Researcher: The target is a helix-turn-helix transcriptional regulator from Rhodobacterales, possibly just one domain of it. The binder is a nanobody, and both chains are numbered sequentially.
Target sequence: MTDMTAHDSATDRLTGVLDLMRQSLKASAAVIYWIDRPLGTPIAHRGFRGDFFPGYDAEHGWEDPIGVDRVVKRGSRIAYLKQTVNHVASRYTRFMEDAGFSDAMTMVLSDADAPMIGIGVMKAHDDPPVDPETTHVADAIQTYLERDLIYNPAIRRRYVDRKLSHRFGLSPREREVVTLIADGAANHDIAVALGIAPATVKTHLMRSFDKLGVGSRSAAMRMLLEPNPDVLRG
Starting nanobody: QVKLEESGGGLVQAGGSLRLSCAASGRISHNNRMGWFRQTPGKERELVAAIDTENGETHYADSVKGRFTISRDNAKSTVYLQMNSLKPEDTAVYYCAAKDYVEFEQYWGPGTQVTVSS

Predicted complex (target, then binder):
């Protein structure tokens, strides 16, 4: 029973986006999740039975014709299940039907060229079908949310943290310090936020800049805040 | 890019054992899930076993629990499926698969035949 897990302001905002999408797309269920995590650890969700996510992650997500990996691979921003699966019932469509869903769509929100957020929207049998008006609304929602992604501090922080961990090998503490720089924090603010001495902040910054290949705070901020990761040095 | 290649398939008597190996060439991110699927002619591919390589959690289809074991050797980028107490209904083409959560890729091997004779 999970409603007692902590809600923070970023989670509340993303939950509001989910409710808007369900309402606008007239859909019984929706899930928003970090694209680099299994579906069973979503940011927010509504309308799913408790066994859906474990079944998806363990087995059926591998066969999802509109899974985020396939949407990203095709270079798409949105995929629609019925437009992708031409005819025959499959293990995946039976899994969906057993969960009470007759159709679905997947949206991918990217910060520049980096996919960050996956969104699944599920239609029950008695929901209005996906028609041209639905696809127009979905496209508008995807475009709006993707543009808004750049200015959301929590989403930007996660993008920066993933890049720092994956490509540059920053330690957890170094990533915390550099992520706060991306938020515009001064050194003393970082020291307070992390409960460490200002000299320790400076040491972490120097080590981080060495690993990032930058010579100054302003160079680091430009690199981290730029939409195009090509300005990052290898 | 990343390629998966299975080995260890073949013909075995019922009650016997086989060990499948899946070698990955190229780099798969730390945050990934690897698994084995199988398919008989005219049927859809089904999950046999999967392993989350970051935390080591495993999952098995009910039909193989207690008989099959999935494991990974991260040093060699290899995943294994130890198949014990084999039955004729285990006869299938076995596919290795990997899902890279960071690079948003899903890879499949070409498959290896396992045949269990009565």
């Amino acid at each position: 029973m999970t409603d007692m897990t902590a809600h923070d302001s970023a989670t509340d905002r993303l939950t509001g986006v989910l409710d808007l999408m369900r309402q606008s797309l007239k859909a019984s269920a929706a899930v928003i999740y970090w694209i680099d995590r299994p579906l069973g650890t979503p940011i927010a969700h509504r309308g799913f039975r408790g066994d859906f996510f474990p079944g998806y992650d363990a087995e059926h997500g591998w066969e999802d014709p509109i899974g985020v990996d396939r949407v990203v691979k095709r270079g798409s921003r949105i995929a629609y299940l019925k437009q992708t699966v031409n005819h025959v019932a499959s293990r995946y469509t039976r899994f969906m039907e057993d969960a009470g869903f007759s159709d679905a769509m997947t949206m991918v929100l990217s910060d520049a060229d980096a996919p960050m957020i996956g969104i699944g929207v599920m239609k029950a049998h008695d929901d209005p079908p996906v028609d041209p008006e639905t696809t127009h609304v979905a496209d508008a929602i995807q475009t709006y949310l993707e543009r808004d992604l750049i200015y959301n501090p929590a989403i930007r922080r996660r993008y920066v943290d993933r890049k720092l961990s994956h490509r540059f090998g920053l330690s957890p503490r170094e990533r915390e310090v550099v992520t706060l720089i991306a938020d515009g924090a001064a050194n003393h603010d970082i020291a307070v936020a992390l409960g460490i001495a200002p000299a320790t902040v400076k040491t972490h910054l120097m080590r981080s800049f060495d690993k990032l290949g930058v010579g100054s705070r302003s160079a680091a901020m430009r690199m981290l805040l730029e939409p195009n990761p090509d300005v990052l040095r290898g | 890019q990343v390629k998966l290649e299975e080995s260890g398939g073949g013909l075995v008597q019922a009650g016997g054992s086989l060990r499948l190996s899946c070698a990955a060439s190229g780099r798969i991110s730390h945050n990934n899930r690897m698994g084995w699927f199988r398919q008989t002619p005219g049927k859809e591919r089904e999950l046999v076993a999967a392993i989350d390589t970051e935390n080591g959690e495993t999952h098995y289809a009910d039909s193989v629990k207690g008989r099959f074991t999935i494991s990974r050797d991260n040093a060699k980028s290899t995943v294994y499926l130890q198949m014990n107490s084999l039955k004729p209904e285990d006869t299938a083409v076995y596919y290795c698969a990997a899902k890279d959560y960071v690079e948003f890729e899903q890879y499949w091997g070409p498959g290896t035949q396992v045949t269990v004779s009565s």
Where does the nanobody sit?

Modeller: On a mostly helical patch with Trp62 at its centre. Around Trp62 lie acidic residues (Asp57, Glu59, Asp69), basic ones (Lys73, Arg91, Arg94, Lys163, Arg167) and the loop Ile35 to Pro38. The binder's Arg33, Phe37, Ala97, Lys99, Gln106 and Trp108 all contact Trp62, while its Phe104 reaches Ile35, Asp69, Val72 and Pro115. Structures and outcomes here are all computed predictions; none has been measured.

Researcher: Begin with Tyr101His. Tyr101 is in CDR3, against the target's Asp36. What does the swap do?

Modeller: Computed binding goes down, so the parent sequence stays. Histidine still touches Asp36, so the contact barely changes. Its smaller ring probably covers the loop less well than tyrosine's.

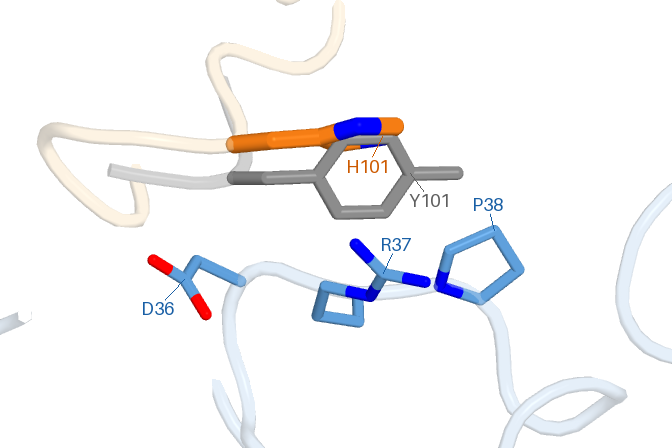
Tyr101His beside the target's Asp36, Arg37 and Pro38, with the old side chain in gray, the new one in orange and the target's residues in blue. Only one of the repeated predictions is pictured each time, with dashes for its possible hydrogen bonds; the text follows the consensus of the predictions, so the two can differ.

Researcher: Next, Gly35Met. Gly35 is in CDR1, at the edge of Trp62, and has no side chain. How does methionine fare?

Modeller: The mutant is expected to be a much weaker binder, and the parent is kept. The model gives no trustworthy placement for this mutant, so its contacts can't be read. A plausible reason is size: a long side chain needs room that glycine never used.

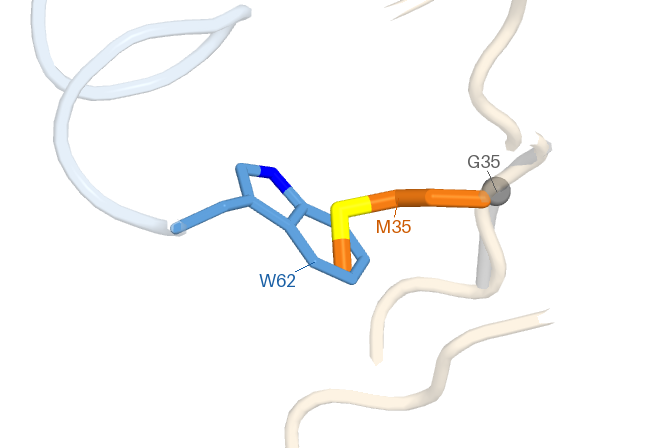
Gly35Met laid onto the earlier design's pose, near the target's Trp62.

Researcher: Val102Asp, then. Val102 is in CDR3 and has no steady contact with the target. Does a negative charge matter there?

Modeller: Yes: this mutant outperforms the parent in silico and becomes the new parent sequence. The new aspartate sits near the target's Asp36, a like charge that should count against it. The basic Lys163 and Arg167 are also in the neighbourhood, and their attraction may outweigh that cost.

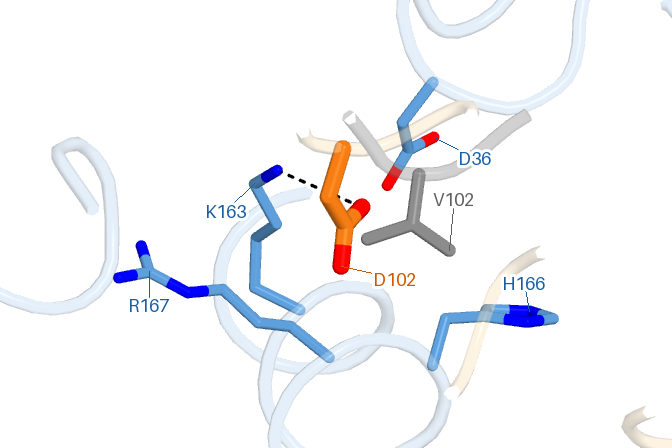
Val102Asp with the target's Asp36, Lys163, His166 and Arg167.

Researcher: With Asp102 in place, consider Arg33Asp in CDR1. Arg33 lies against Trp62. What follows from reversing its charge?

Modeller: A large drop in computed binding; the parent stands. Aspartate hardly reaches Trp62, and the whole pose shifts. Leu47 loses Ala58, while Gln106 and Trp108 lose their packing on Trp62. The shorter side chain probably can't replace arginine's broad contact.

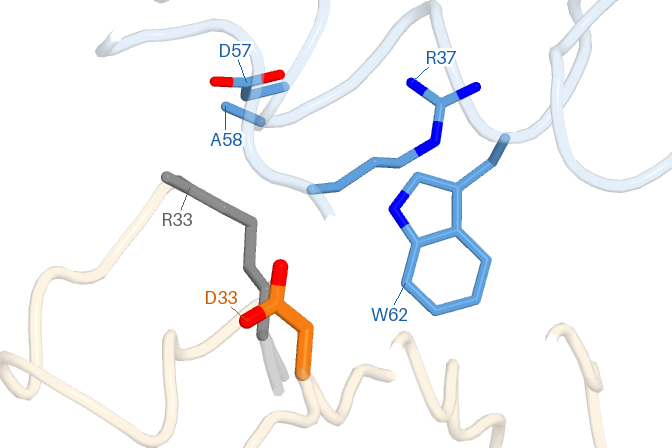
Arg33Asp with the target's Arg37, Asp57, Ala58 and Trp62.

Researcher: Back to position 101, with Tyr101Lys. In the current parent, tyrosine covers Asp36, Arg37 and Pro38. Could lysine use the acidic Asp36?

Modeller: It underperforms by a wide margin in silico and isn't carried forward. Lysine stays against Asp36 but gives up Arg37 and Pro38. Elsewhere, Leu47 loses Ala58, Glu54 its hydrogen bond to His166, and Gln106 its hydrogen bond to the backbone of Trp62. An opposite charge near Asp36 seems not to make up for the missing aromatic ring.

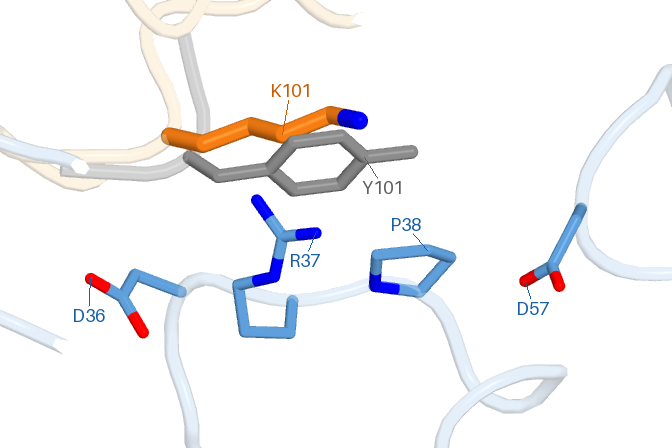
Tyr101Lys with the target's Asp36, Arg37, Pro38 and Asp57.

Researcher: Now Glu57Asn, in CDR2, where glutamate has no steady target contact. Any effect?

Modeller: Computed binding is essentially unchanged, so the parent remains. Asparagine makes no steady contact either. Trp108 loses its packing on Trp62, apparently at little cost.

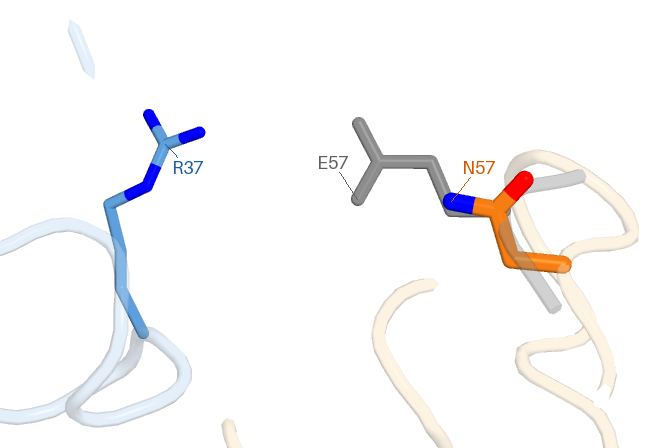
Glu57Asn with the target's Arg37.

Researcher: Glu103Arg is a full charge reversal in CDR3, again at a residue without a steady contact. What is predicted?

Modeller: No real difference from the parent, which is retained. Arginine finds no steady partner, so the charge probably sits too far from the target to matter much.

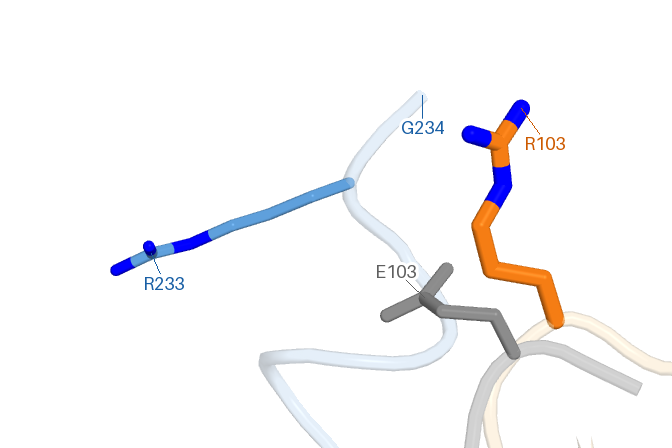
Glu103Arg with the target's Arg233 and Gly234.

Researcher: Glu54Ile is also in CDR2. Glu54 both hydrogen-bonds to and packs against His166. Isoleucine can only pack. Which way does it go?

Modeller: The mutant is expected to be a stronger binder, and it replaces the parent. Isoleucine keeps the packing on His166 without the hydrogen bond, and Arg33 gains a salt bridge with Asp57. Greasy contact may suit this spot better than a charged group that must shed water.

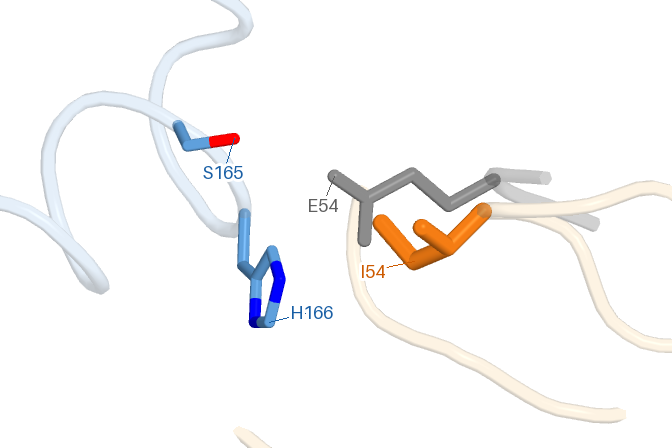
Glu54Ile with the target's Ser165 and His166.

Researcher: The parent now carries Asp102 and Ile54. In CDR3, Glu105 forms a salt bridge with Lys73. What if it becomes serine, Glu105Ser?

Modeller: Predicted binding holds level, and the parent stays. Serine only grazes Lys73, and Phe104 loses its contact with that lysine too. The salt bridge therefore seems to contribute little, perhaps because it is exposed to water.

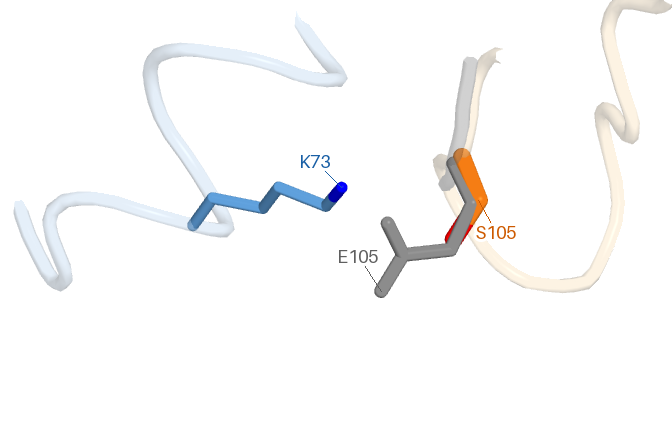
Glu105Ser with the target's Lys73.

Researcher: His30Ser, in CDR1: the histidine lightly brushes Ser165, His166 and Arg167. Is that worth keeping?

Modeller: It appears so, since the mutant underperforms in silico and is dropped. Serine is too small to keep those light contacts. Asn31 also loses its packing on His166, and Arg33 its salt bridge with Asp57, so the loss may be partly indirect.

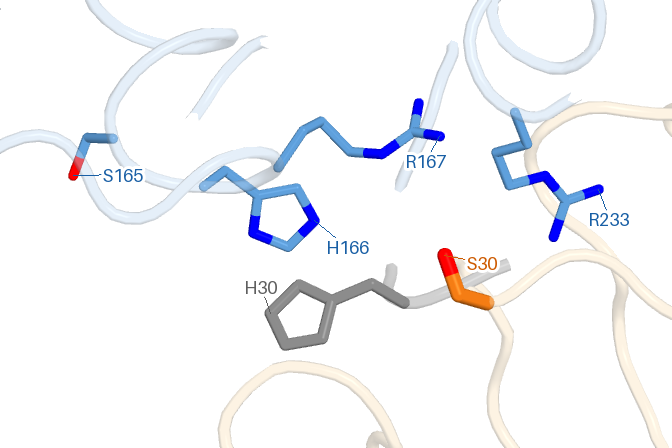
His30Ser with the target's Ser165, His166, Arg167 and Arg233.

Researcher: Asn55Asp adds a negative charge in CDR2, where asparagine has no steady contact. Does it find a partner?

Modeller: Hardly, and computed binding stays about where it was; the parent is unchanged. Aspartate comes only marginally near the basic Arg37, probably too loosely to help.

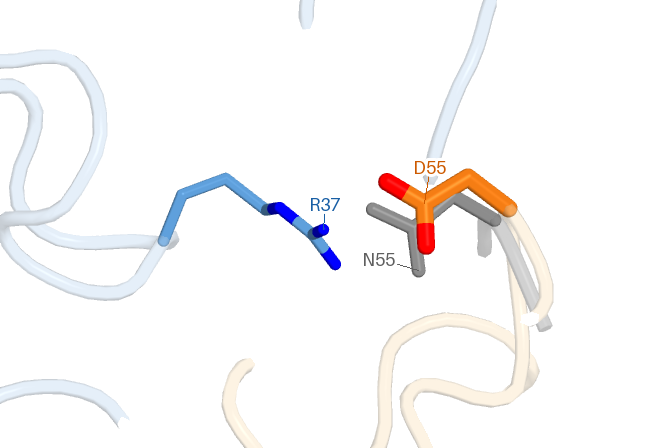
Asn55Asp with the target's Arg37.

Researcher: Asn31, in CDR1, hydrogen-bonds to the backbone of Asp36 and packs on His166. Asn31Asp is nearly the same size but charged. How does it compare?

Modeller: It is expected to be a weaker binder, so the parent holds. Aspartate gains a salt bridge with Arg37 but loses both earlier contacts and sits near Asp36, a like charge. Lys99 also loses its hydrogen bond to the backbone of Gly61. The neutral amide seems a better match for this acidic spot.

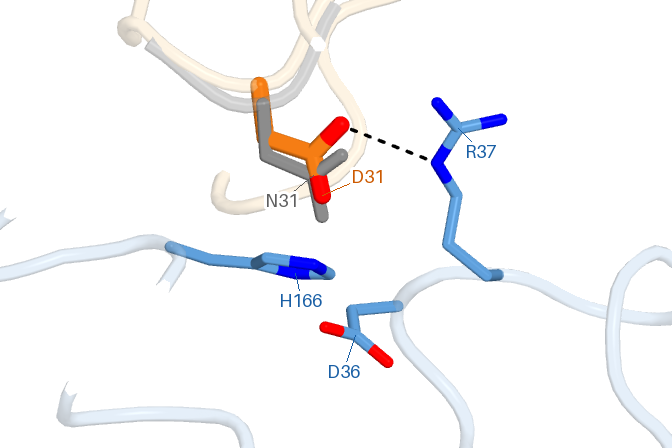
Asn31Asp with the target's Asp36, Arg37 and His166.

Researcher: Phe104, in CDR3, fits among Ile35, Asp69, Val72, Lys73 and Pro115. Would a larger aromatic, Phe104Trp, fill that pocket?

Modeller: Computed binding falls sharply, and the parent is kept. Tryptophan keeps most of the contacts, losing only Lys73, while Gln106 drops its hydrogen bond to Asp69. The bulkier ring may simply fit less comfortably; the contacts alone don't account for so large a fall.

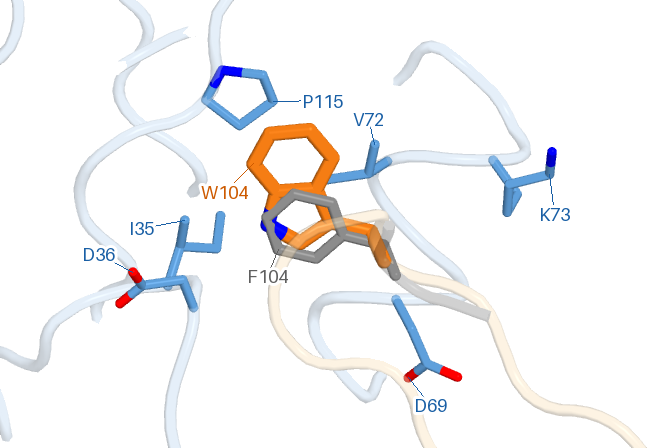
Phe104Trp with the target's Ile35, Asp36, Asp69, Val72, Lys73 and Pro115.

Researcher: Asn31Ala returns to CDR1 and removes the amide altogether. What happens?

Modeller: The mutant is predicted to bind far more weakly, and the parent stays. Alanine makes no steady contact, losing both the hydrogen bond to Asp36's backbone and the packing on His166. Glu44 also trades its contacts with Arg91 and Arg94 for a hydrogen bond to Ser90, while Arg45's backbone bonds to Arg91. Alanine probably lacks both the polarity and the reach needed here.

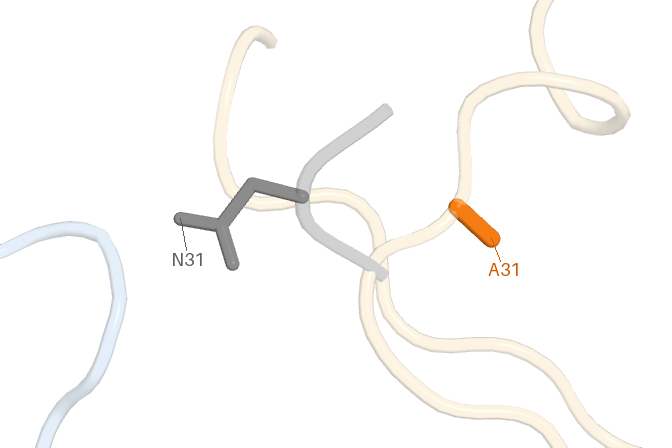
Asn31Ala, with the old binder laid onto the new pose and no target residue close enough to be drawn.

Researcher: Tyr101Asp puts an acid at position 101, where tyrosine now packs on Arg37 and Pro38. Could it pair with the arginine?

Modeller: No such pairing appears, and the mutant is far behind the parent in silico, so it is set aside. Aspartate rests against Asp36 instead, where like charges should repel. Lys99 gains a salt bridge with Asp69 but loses its hydrogen bond to Gly61's backbone, which evidently doesn't rescue the mutant.

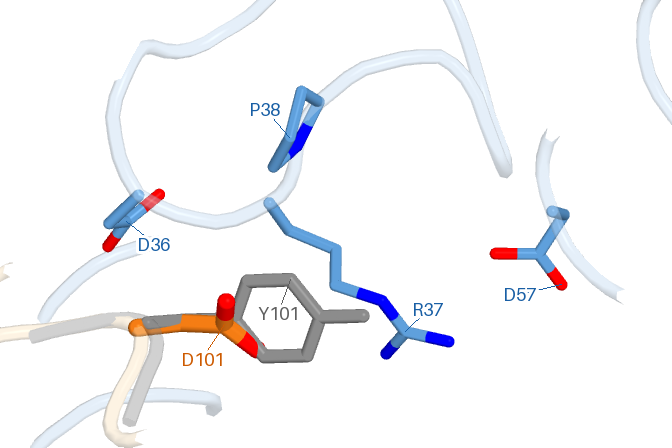
Tyr101Asp with the target's Asp36, Arg37, Pro38 and Asp57.

Researcher: Asp52Trp, in CDR2, replaces a small acid that forms a salt bridge with Arg37 with a large aromatic. Is the trade worthwhile?

Modeller: Computed binding goes down by a large amount, and the parent is retained. Tryptophan packs on Pro38, but the salt bridge to Arg37 is gone. Arg33 loses its own with Asp57, and Phe104 its contact with Lys73. The new packing probably can't repay the lost charge pairing.

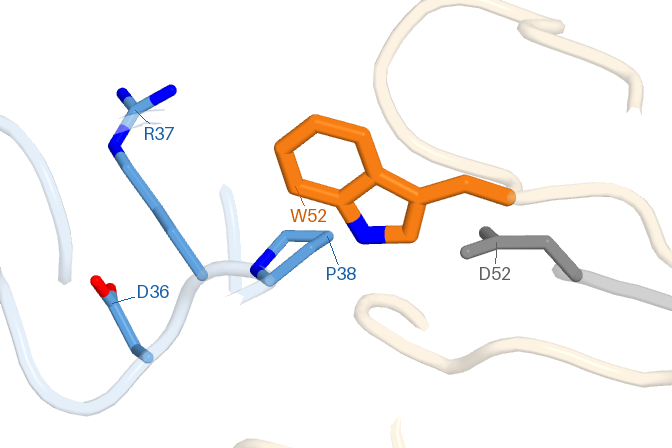
Asp52Trp with the target's Asp36, Arg37 and Pro38.

Researcher: Which sequence is best overall?

Modeller: The parent carrying Val102Asp + Glu54Ile. It is predicted to be a far stronger binder than the starting nanobody, though confidence in its modelled interface is only moderate. In that model, Asp102 forms salt bridges with Lys163 and Arg167, while Ile54 packs on His166.
Best design: QVKLEESGGGLVQAGGSLRLSCAASGRISHNNRMGWFRQTPGKERELVAAIDTINGETHYADSVKGRFTISRDNAKSTVYLQMNSLKPEDTAVYYCAAKDYDEFEQYWGPGTQVTVSS

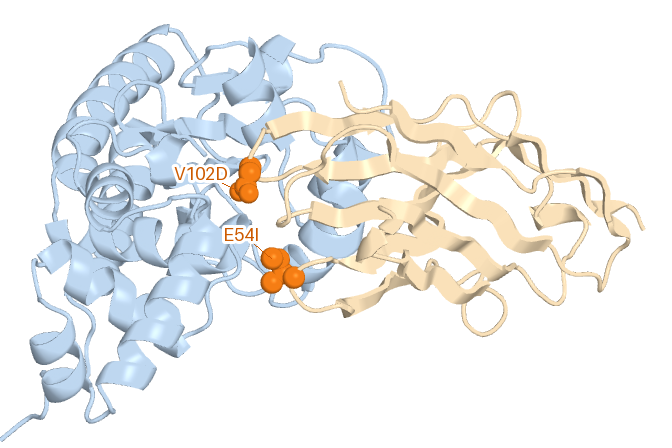
The whole final complex, with the target in pale blue, the binder in pale orange and the side chains that differ from the start as orange spheres.

Researcher: So what does this target want from a binder?

Modeller: The predictions favor an aromatic at 101, with tyrosine ahead of histidine and both ahead of lysine or aspartate, to cover the Asp36 to Pro38 loop. They favor phenylalanine at 104, where tryptophan does much worse, and asparagine at 31, where both charge and truncation cost binding. Arg33, against Trp62 and near Asp57, should stay basic rather than turn acidic, and Asp52 should keep its acid for Arg37.

At 102, an acid facing Lys163 and Arg167 beats valine. At 54, a greasy side chain against His166 beats glutamate. His30 is preferred to serine, and Gly35 to methionine, though there the reason is less certain.

Positions 55, 57 and 103 tolerate the swaps tried, and so does 105, despite its salt bridge. What to avoid is extra negative charge beside Asp36 without basic partners, bulk where the fit is already close, and giving up a buried contact for a lone new charge. The framework contacts, such as Phe37 on Trp62 and Glu44 with Arg91 and Arg94, aren't tested directly, so their value remains open.